# Designing a nanobody against a DUF1040 family protein

The target is a DUF1040 family protein from Bacillaceae.

Target sequence: MNEKKRETERINRMLRLFQEIWETNSDMRFFQLMDMLQREYASKKNGYGKREGFELDSKGYKFPISFVDLFYLEDNVFEEFLQEYINEVENRK

Starting nanobody, numbered sequentially: QVQLVESGGGLVQAGGSLRLSCAASGSISSFLGTGWYRQAPGKQRELVAAIFLFGGTMYADSVKGRFTLSRDNAKNTVYLQMNSLKPEDTAVYYCNVMGKPDYWGQGTQVTVSS

Predicted complex (target, then binder):
Amino acid sequence: MNEKKRETERINRMLRLFQEIWETNSDMRFFQLMDMLQREYASKKNGYGKREGFELDSKGYKFPISFVDLFYLEDNVFEEFLQEYINEVENRK
Amino acid sequence: QVQLVESGGGLVQAGGSLRLSCAASGSISSFLGTGWYRQAPGKQRELVAAIFLFGGTMYADSVKGRFTLSRDNAKNTVYLQMNSLKPEDTAVYYCNVMGKPDYWGQGTQVTVSS
């Protein structure tokens, strides 16, 4: 066992934060919400995780894409970001 | 309440450019994020582009590389720069808040002639 074992209680905390943000953006599908939050994270954190590439269209031509890869981001860091997001939404009410 | 008003539409030849504006009638601090939508006759309204609270952007595949969002917080305005316009871009364009839009304005007509 190592010092990085993750506590289970964070699951409920993060799920409640997701729920709160989603309720503010309730017309978005779940994966649109996830894409938004990832892009917002990258924007706030100097481009962290931003990746660029190409996909092929139905005729085989390349078109540019971008996405944000947060695979290695620790939950506590992302939880803090989610709280920042909620705080900013509340400050704008 | 913050209201958003679209402007900048018009008639343009294919290959041309237009810049749409989405101006807030109140303080920009009320924005949660701004989306541009379009609706062509007989079609459903579709999200074209969005800029969110912290500046993240999203574009529909059909407009990537041709349309660019920008935001001027000092003027409470979001711009949609539309380049390399195609007849398929012909539609009424609307801007609205992201998340839970309650009101739709008149929109601004964009017509792209061949």

All structures and binding effects described here come from computation rather than measurement.

## Candidate 1

The binder's Ser30, in the CDR1 loop, grazes target Arg92, while its Gly99, in CDR3, shares a backbone-to-backbone hydrogen bond with target Asp27. What do Ser30Asp and Gly99Ser do together?

Result: Predicted binding is greatly improved, and this candidate becomes the current lead. Asp30 rests against target Arg92, while Ser99 gives up the backbone bond and brushes target Thr24, Val89 and Lys93. Binder Leu32 also reaches Arg92, and target Asp27 gains packing from binder Tyr37 and a salt bridge with binder Arg45. An acid beside arginine plausibly helps, but neither substitution can be credited alone.

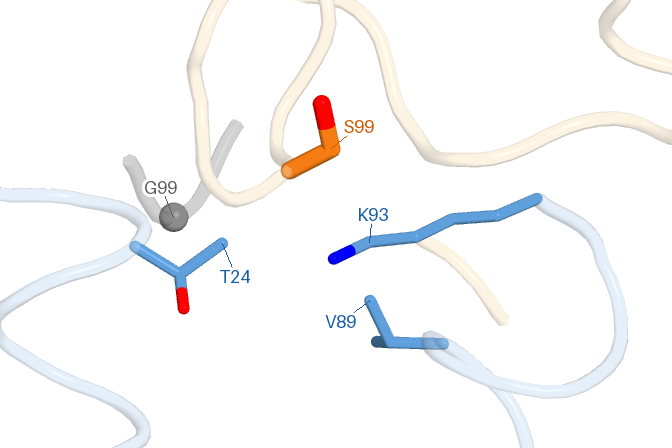
Gly99Ser with the old binder laid onto the new pose, showing the old residue in gray, the new in orange, and target Thr24, Val89 and Lys93 in blue. Only one of the repeated predictions is pictured each time, with dashes for its possible hydrogen bonds; the text goes by what most predictions agree on, which may be fewer bonds.

## Candidate 2

Binder Asp30 contacts target Arg92, and binder Leu32 contacts target Val89 and Arg92. In CDR2, Phe54 sits among target Glu40, Lys44, Phe81, Tyr85 and Glu88. How do Asp30Glu, Leu32Glu and Phe54Val fare?

Result: The modelled interaction gets much weaker, and no reliable binding position emerges. Charging one hydrophobic side chain and shrinking another probably removes useful packing.

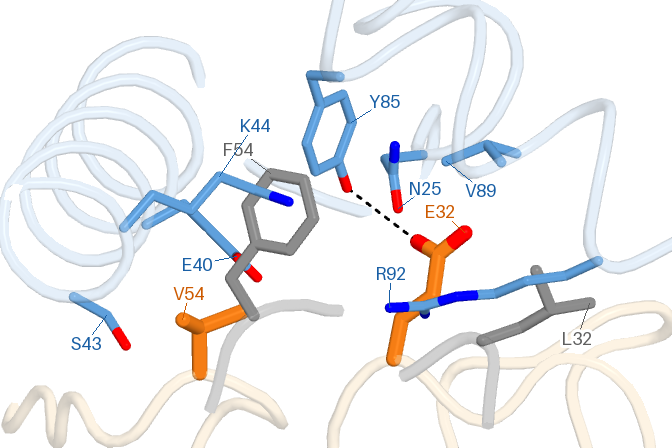
Phe54Val and Leu32Glu, with target residues including Glu40, Tyr85, Val89 and Arg92.

## Candidate 3

Binder Phe52 lies against target Met28, Met36 and Glu40, and the target residues around binder Phe54 include the acidic Glu40 and Glu88. What follows from Phe52Tyr and Phe54Arg?

Result: Predicted binding is sharply reduced, and the binder cannot be placed with confidence. Nearby glutamates do not guarantee a home for arginine, since their carbon stems may serve as a surface for a ring. The added hydroxyl at position 52 could also interfere.

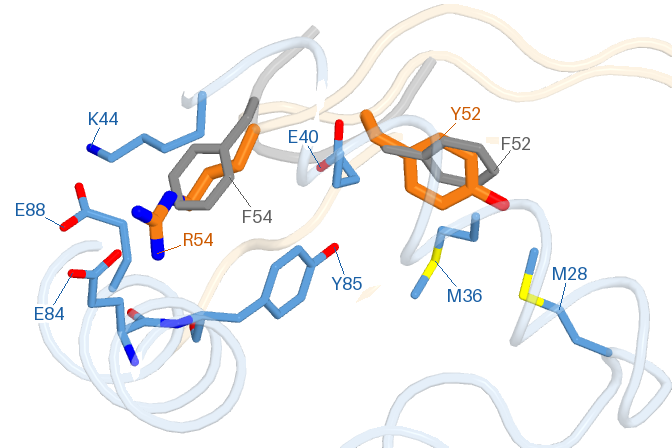
Phe54Arg and Phe52Tyr laid onto the lead's pose, near target Met28, Met36, Glu40 and Glu88.

## Candidate 4

The backbone of binder Gly55 hydrogen-bonds to target Glu40, and binder Met58 lies across target Met28, Gln32, Asp35 and Met36. What happens when Gly55Lys and Met58Trp enlarge both?

Result: This candidate falls far below the current lead in predicted binding, with no dependable pose. Lysine may disturb a turn that suits glycine, or rigid tryptophan may not fit where flexible methionine does.

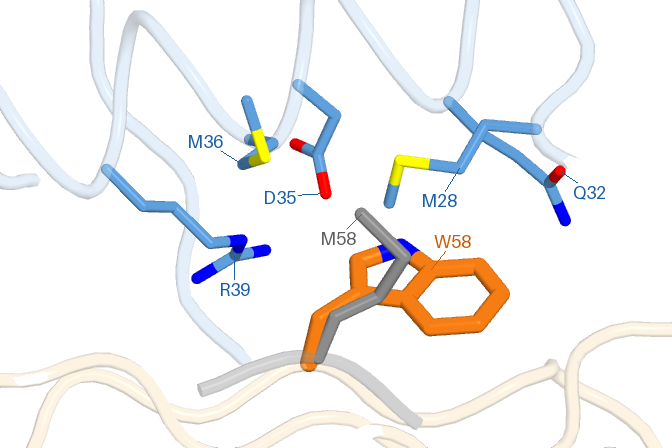
Met58Trp laid onto the lead's pose, with target Met28, Gln32, Asp35, Met36 and Arg39.

## Candidate 5

Target Arg92 touches binder Asp30 and hydrogen-bonds to the backbone of binder Phe31. Binder Ser99 skims target Thr24, Val89 and Lys93. What is the effect of Asp30Glu, Phe31Leu and Ser99Pro?

Result: The modelled interaction gets weaker. Pro99 meets target Asn25, but Glu30 and Leu31 hardly reach Arg92, and target Asp27 loses binder Tyr37 and Arg45. These losses seem to outweigh new backbone hydrogen bonds from binder Ser29 and Phe54.

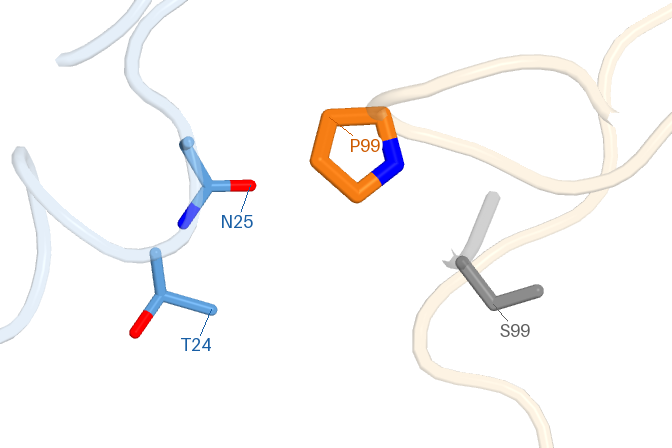
Ser99Pro with the old binder laid onto the new pose, beside target Thr24 and Asn25.

## Candidate 6

Binder Ile28 grazes target Arg92, and binder Leu53 nestles against target Tyr85, Glu88, Val89 and Arg92. Its neighbour Phe54 shares Tyr85 and Glu88, and both backbones bond to target Glu40. Where do Ile28Tyr, Leu53Gln and Phe54Asn take the design?

Result: Predicted binding drops steeply, leaving the binder's placement uncertain. Polar amides are probably poor replacements for the hydrophobic pair lying against the target's helices, although Tyr28 may contribute.

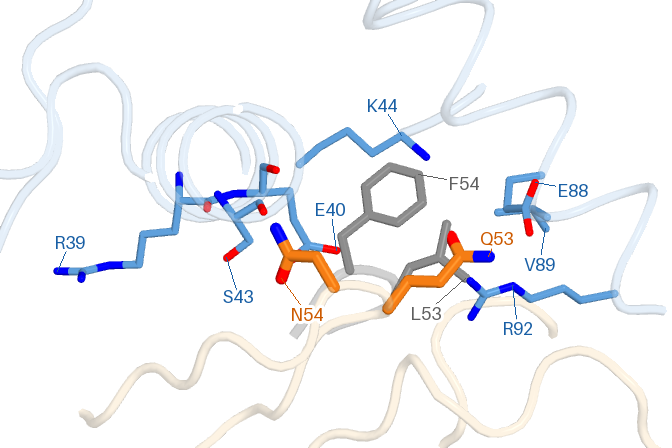
Phe54Asn and Leu53Gln laid onto the lead's pose, near target Glu40, Lys44, Glu88 and Val89.

## Candidate 7

Binder Ile28 lightly touches target Arg92, the backbone of binder Gly56 bonds to target Glu40 and Ser43, and binder Met98 rests on target Asn25. How does the complex respond to Ile28Tyr, Gly56Glu and Met98Tyr?

Result: The modelled interaction is far weaker, and no trustworthy arrangement is found. Repulsion between the new Glu56 and target Glu40 is one possible cause, and the bulk of the tyrosines is another.

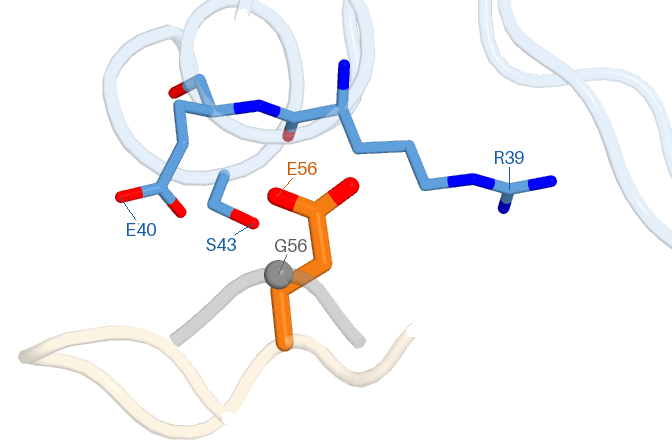
Gly56Glu laid onto the lead's pose, with target Arg39, Glu40 and Ser43.

## Candidate 8

Binder Asp30 and Leu32 both lean on target Arg92, and Leu32 also meets target Val89. What comes of shortening them through Asp30Ser and Leu32Ala?

Result: Predicted binding is greatly reduced. Ser30 makes a backbone-to-backbone bond with Arg92, but Ala32 only brushes target Tyr85, and binder Leu53 loses its Val89 packing and its hydrogen bond to Arg92. This suggests that leucine at position 32 both covers target surface and helps seat CDR2.

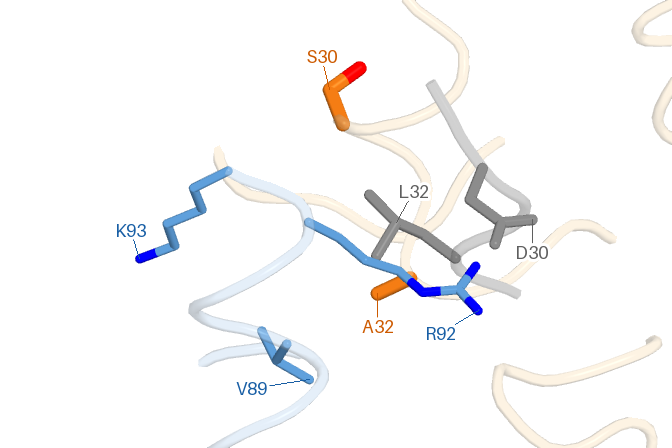
Leu32Ala and Asp30Ser, with target Val89, Arg92 and Lys93.

## Candidate 9

Binder Phe31 bonds to target Arg92 through its backbone, while the ring of binder Phe54 meets the target's aromatic Phe81 and Tyr85. What do Phe31Tyr and Phe54Leu bring?

Result: A much weaker modelled interaction follows, without a convincing pose. Leucine keeps position 54 hydrophobic, so the site may also need the size or flat shape of a ring, though the two substitutions are not separated here.

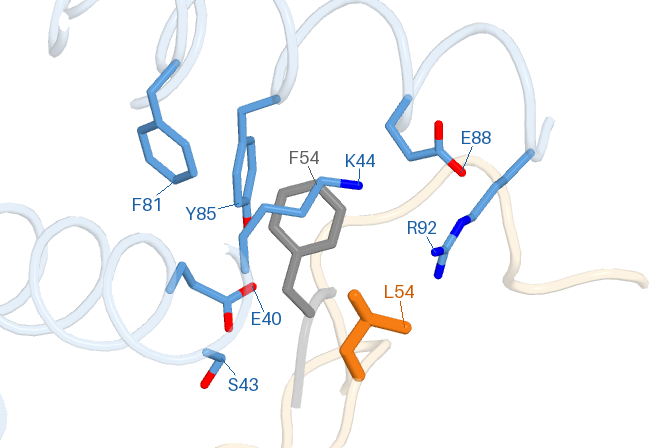
Phe54Leu laid onto the lead's pose, among target Glu40, Lys44, Phe81, Tyr85 and Glu88.

## Candidate 10

Binder Asp30 contacts target Arg92, binder Met58 spans target Met28, Gln32, Asp35 and Met36, and binder Ser99 grazes target Thr24, Val89 and Lys93. What if Asp30Ser and Ser99Gly restore the starting residues alongside Met58Phe?

Result: Predicted binding is reduced by a wide margin. All three new residues touch the target only lightly, with Phe58 no longer packing against either methionine, and the salt bridge from binder Arg45 to target Asp27 disappears. Undoing the earlier gain could explain much of this, so the cost of Phe58 is unclear.

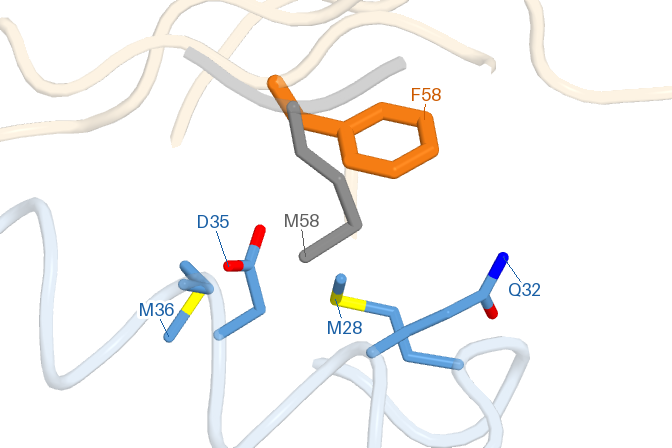
Met58Phe, with target Met28, Gln32, Asp35 and Met36.

## Candidate 11

In the binder's CDR1, Ser29 brushes target Arg92, Asp30 presses against it and Phe31 offers it a backbone hydrogen bond. How do Ser29Pro, Asp30Lys and Phe31Tyr fare?

Result: The modelled interaction gets stronger, and all three substitutions join Ser99 in the current lead. The pose shifts, with Lys30 forming a salt bridge to target Glu90 and Tyr31 both packing against and hydrogen-bonding to Arg92. Pro29 has no consistent partner. Binder Leu32 trades target Val89 and Arg92 for Thr24, Asn25 and Met28. The charge reversal at position 30 is probably accommodated because the residue changes partners.

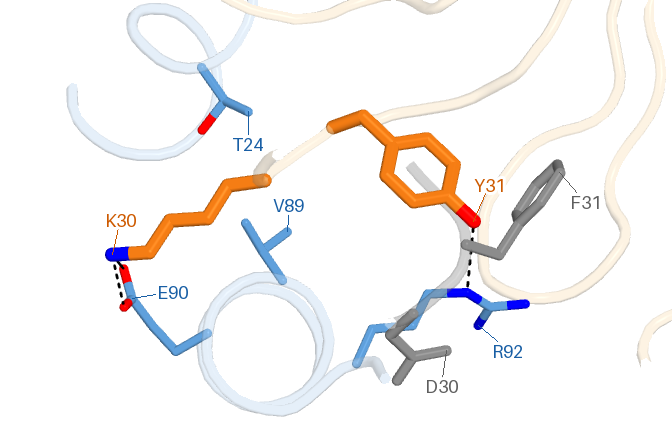
Asp30Lys and Phe31Tyr with the old binder laid onto the new pose, near target Thr24, Val89, Glu90 and Arg92.

## Candidate 12

Binder Gly55 keeps its backbone bond to target Glu40. Binder Asp102 hydrogen-bonds to target Asn25 but sits near the target's similarly charged Asp27. What happens with Gly55Leu and Asp102Leu?

Result: Predicted binding falls far below that of the current lead, and the docking becomes uncertain. Any relief from repulsion is apparently outweighed, perhaps by crowding at position 55 or by losing the Asn25 bond.

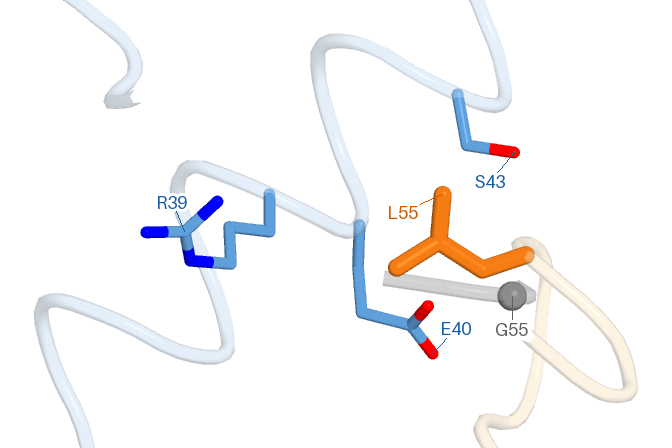
Gly55Leu, with target Arg39, Glu40 and Ser43.

## Candidate 13

Binder Lys30 pairs with target Glu90, and binder Tyr31 with target Arg92. Binder Leu32 is tucked among target Ile21, Thr24, Asn25, Met28 and Met36. What is the effect of Lys30Gly, Tyr31Phe and Leu32Ile?

Result: The modelled interaction weakens greatly. Gly30 cannot form the salt bridge, Phe31 stays against Arg92 without the hydrogen bond, and Ile32 lies against target Asn25 and Val89. Lost polar contacts and isoleucine's different branching may both matter.

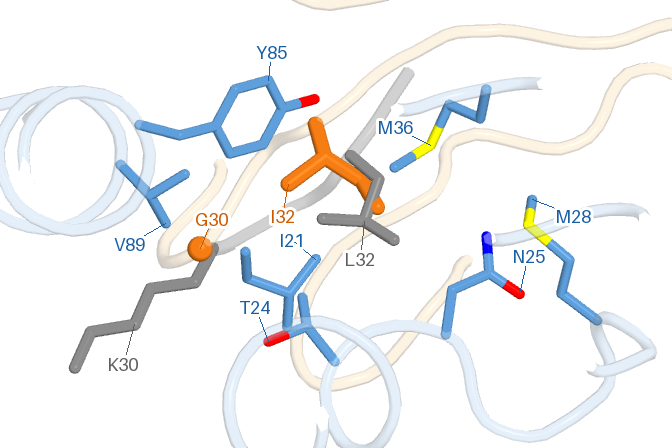
Leu32Ile and Lys30Gly, with target residues including Ile21, Thr24, Asn25, Met28 and Val89.

## Candidate 14

Binder Leu32 occupies the patch around target Ile21 and Met28, while binder Phe54 sits between the target helices bearing Glu40 and Tyr85. What follows from Leu32Asn and Phe54Ile?

Result: Predicted binding is much reduced, with no well-defined complex. Asparagine is likely too polar for the first site, and branched isoleucine may fill the second poorly.

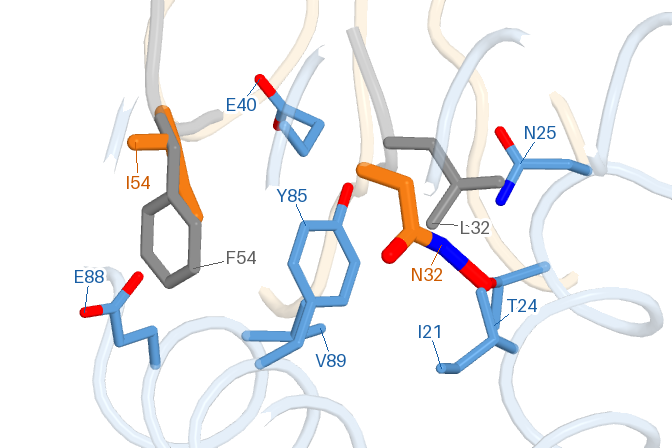
Phe54Ile and Leu32Asn, with target residues including Ile21, Asn25, Glu40 and Tyr85.

## Candidate 15

The backbones of binder Phe54 and Gly55 both bond to target Glu40, and the ring reaches target Phe81 and Tyr85. Where do Phe54Met and Gly55Thr take the design?

Result: The candidate has a far weaker modelled interaction and cannot be positioned reliably. Flexible methionine may not reproduce the ring's packing, and threonine may strain the turn.

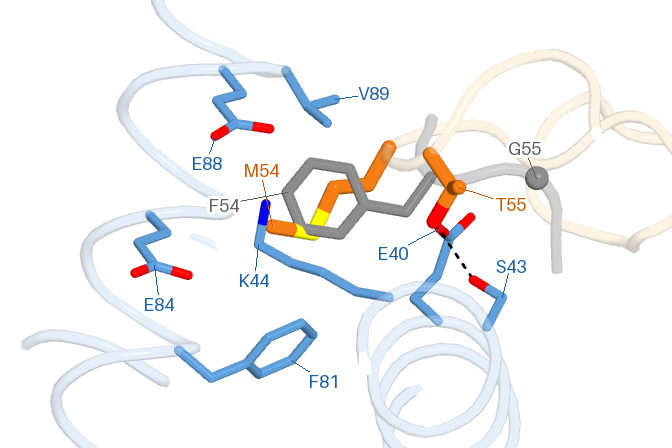
Phe54Met and Gly55Thr, with target residues including Glu40, Ser43, Lys44 and Phe81.

## Candidate 16

Binder Gly55 and Lys100 make backbone hydrogen bonds to target Glu40 and Thr24, respectively, and binder Asp102 bonds to target Asn25. What do Gly55Asp, Lys100Phe and Asp102Glu do?

Result: Predicted binding is heavily reduced, and the binder shifts. Asp55 forms a salt bridge with target Arg92, Phe100 lies against target Asp27, Met28 and Gln32, and Glu102 grazes Gln32. Meanwhile, binder Lys30 loses target Glu90, and binder Tyr31 stops packing against Arg92. The new contacts seem not to repay the loss of the old arrangement.

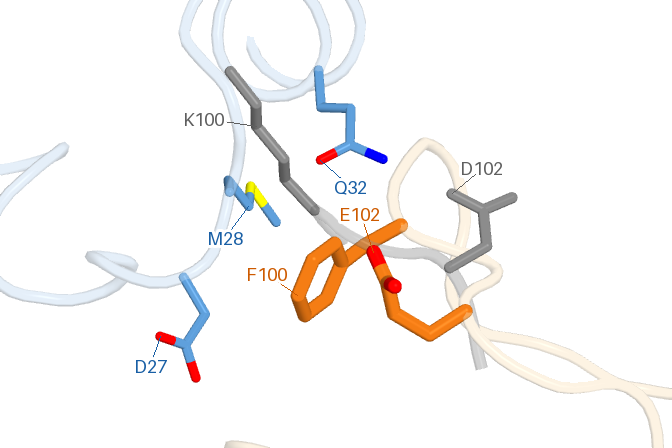
Lys100Phe and Asp102Glu with the old binder laid onto the new pose, near target Asp27, Met28 and Gln32.

## What this target wants from a binder

The best design is candidate 11, which differs from the start by Ser29Pro, Ser30Lys, Phe31Tyr and Gly99Ser. Its predicted binding is greatly improved over the starting nanobody's, though confidence in the modelled interface is only moderate.

Final sequence: QVQLVESGGGLVQAGGSLRLSCAASGSIPKYLGTGWYRQAPGKQRELVAAIFLFGGTMYADSVKGRFTLSRDNAKNTVYLQMNSLKPEDTAVYYCNVMSKPDYWGQGTQVTVSS

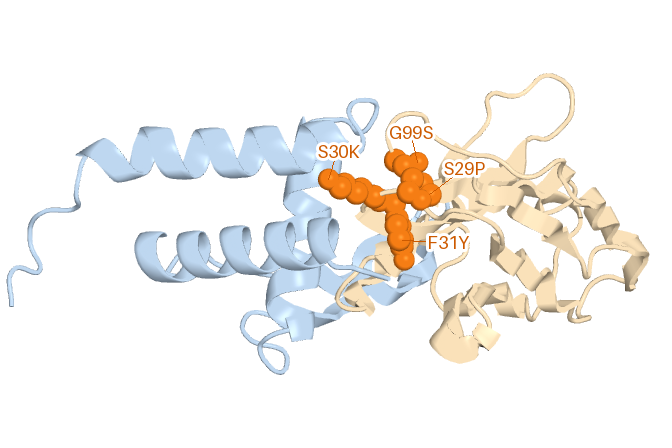
The whole final complex, with the target pale blue, the binder pale orange and the side chains that differ from the start as orange spheres.

The predictions favor a hydrophobic CDR2, with binder Phe52 and Met58 against target Met36, and binder Leu53 and Phe54 against the helix bearing target Tyr85. The binder backbone from positions 53 to 56 hydrogen-bonds to target Glu40, an arrangement that glycines at 55 and 56 probably permit.

In CDR1, they favor lysine at 30 for target Glu90, tyrosine at 31 for target Arg92, and leucine at 32 for the patch around target Ile21 and Met28. CDR3 adds mostly polar contacts to target Thr24 and Asn25, through binder Asp102 and the backbones of binder Ser99 and Lys100.

Because every candidate combines substitutions, advice on any single position is an inference. Within that limit, the predictions argue against non-aromatic replacements for binder Phe54 (other rings are untested), added side chains at 55 or 56, and small or polar residues at 32. They favor keeping CDR2 intact while fitting CDR1 to the charged residues near the target's C-terminus.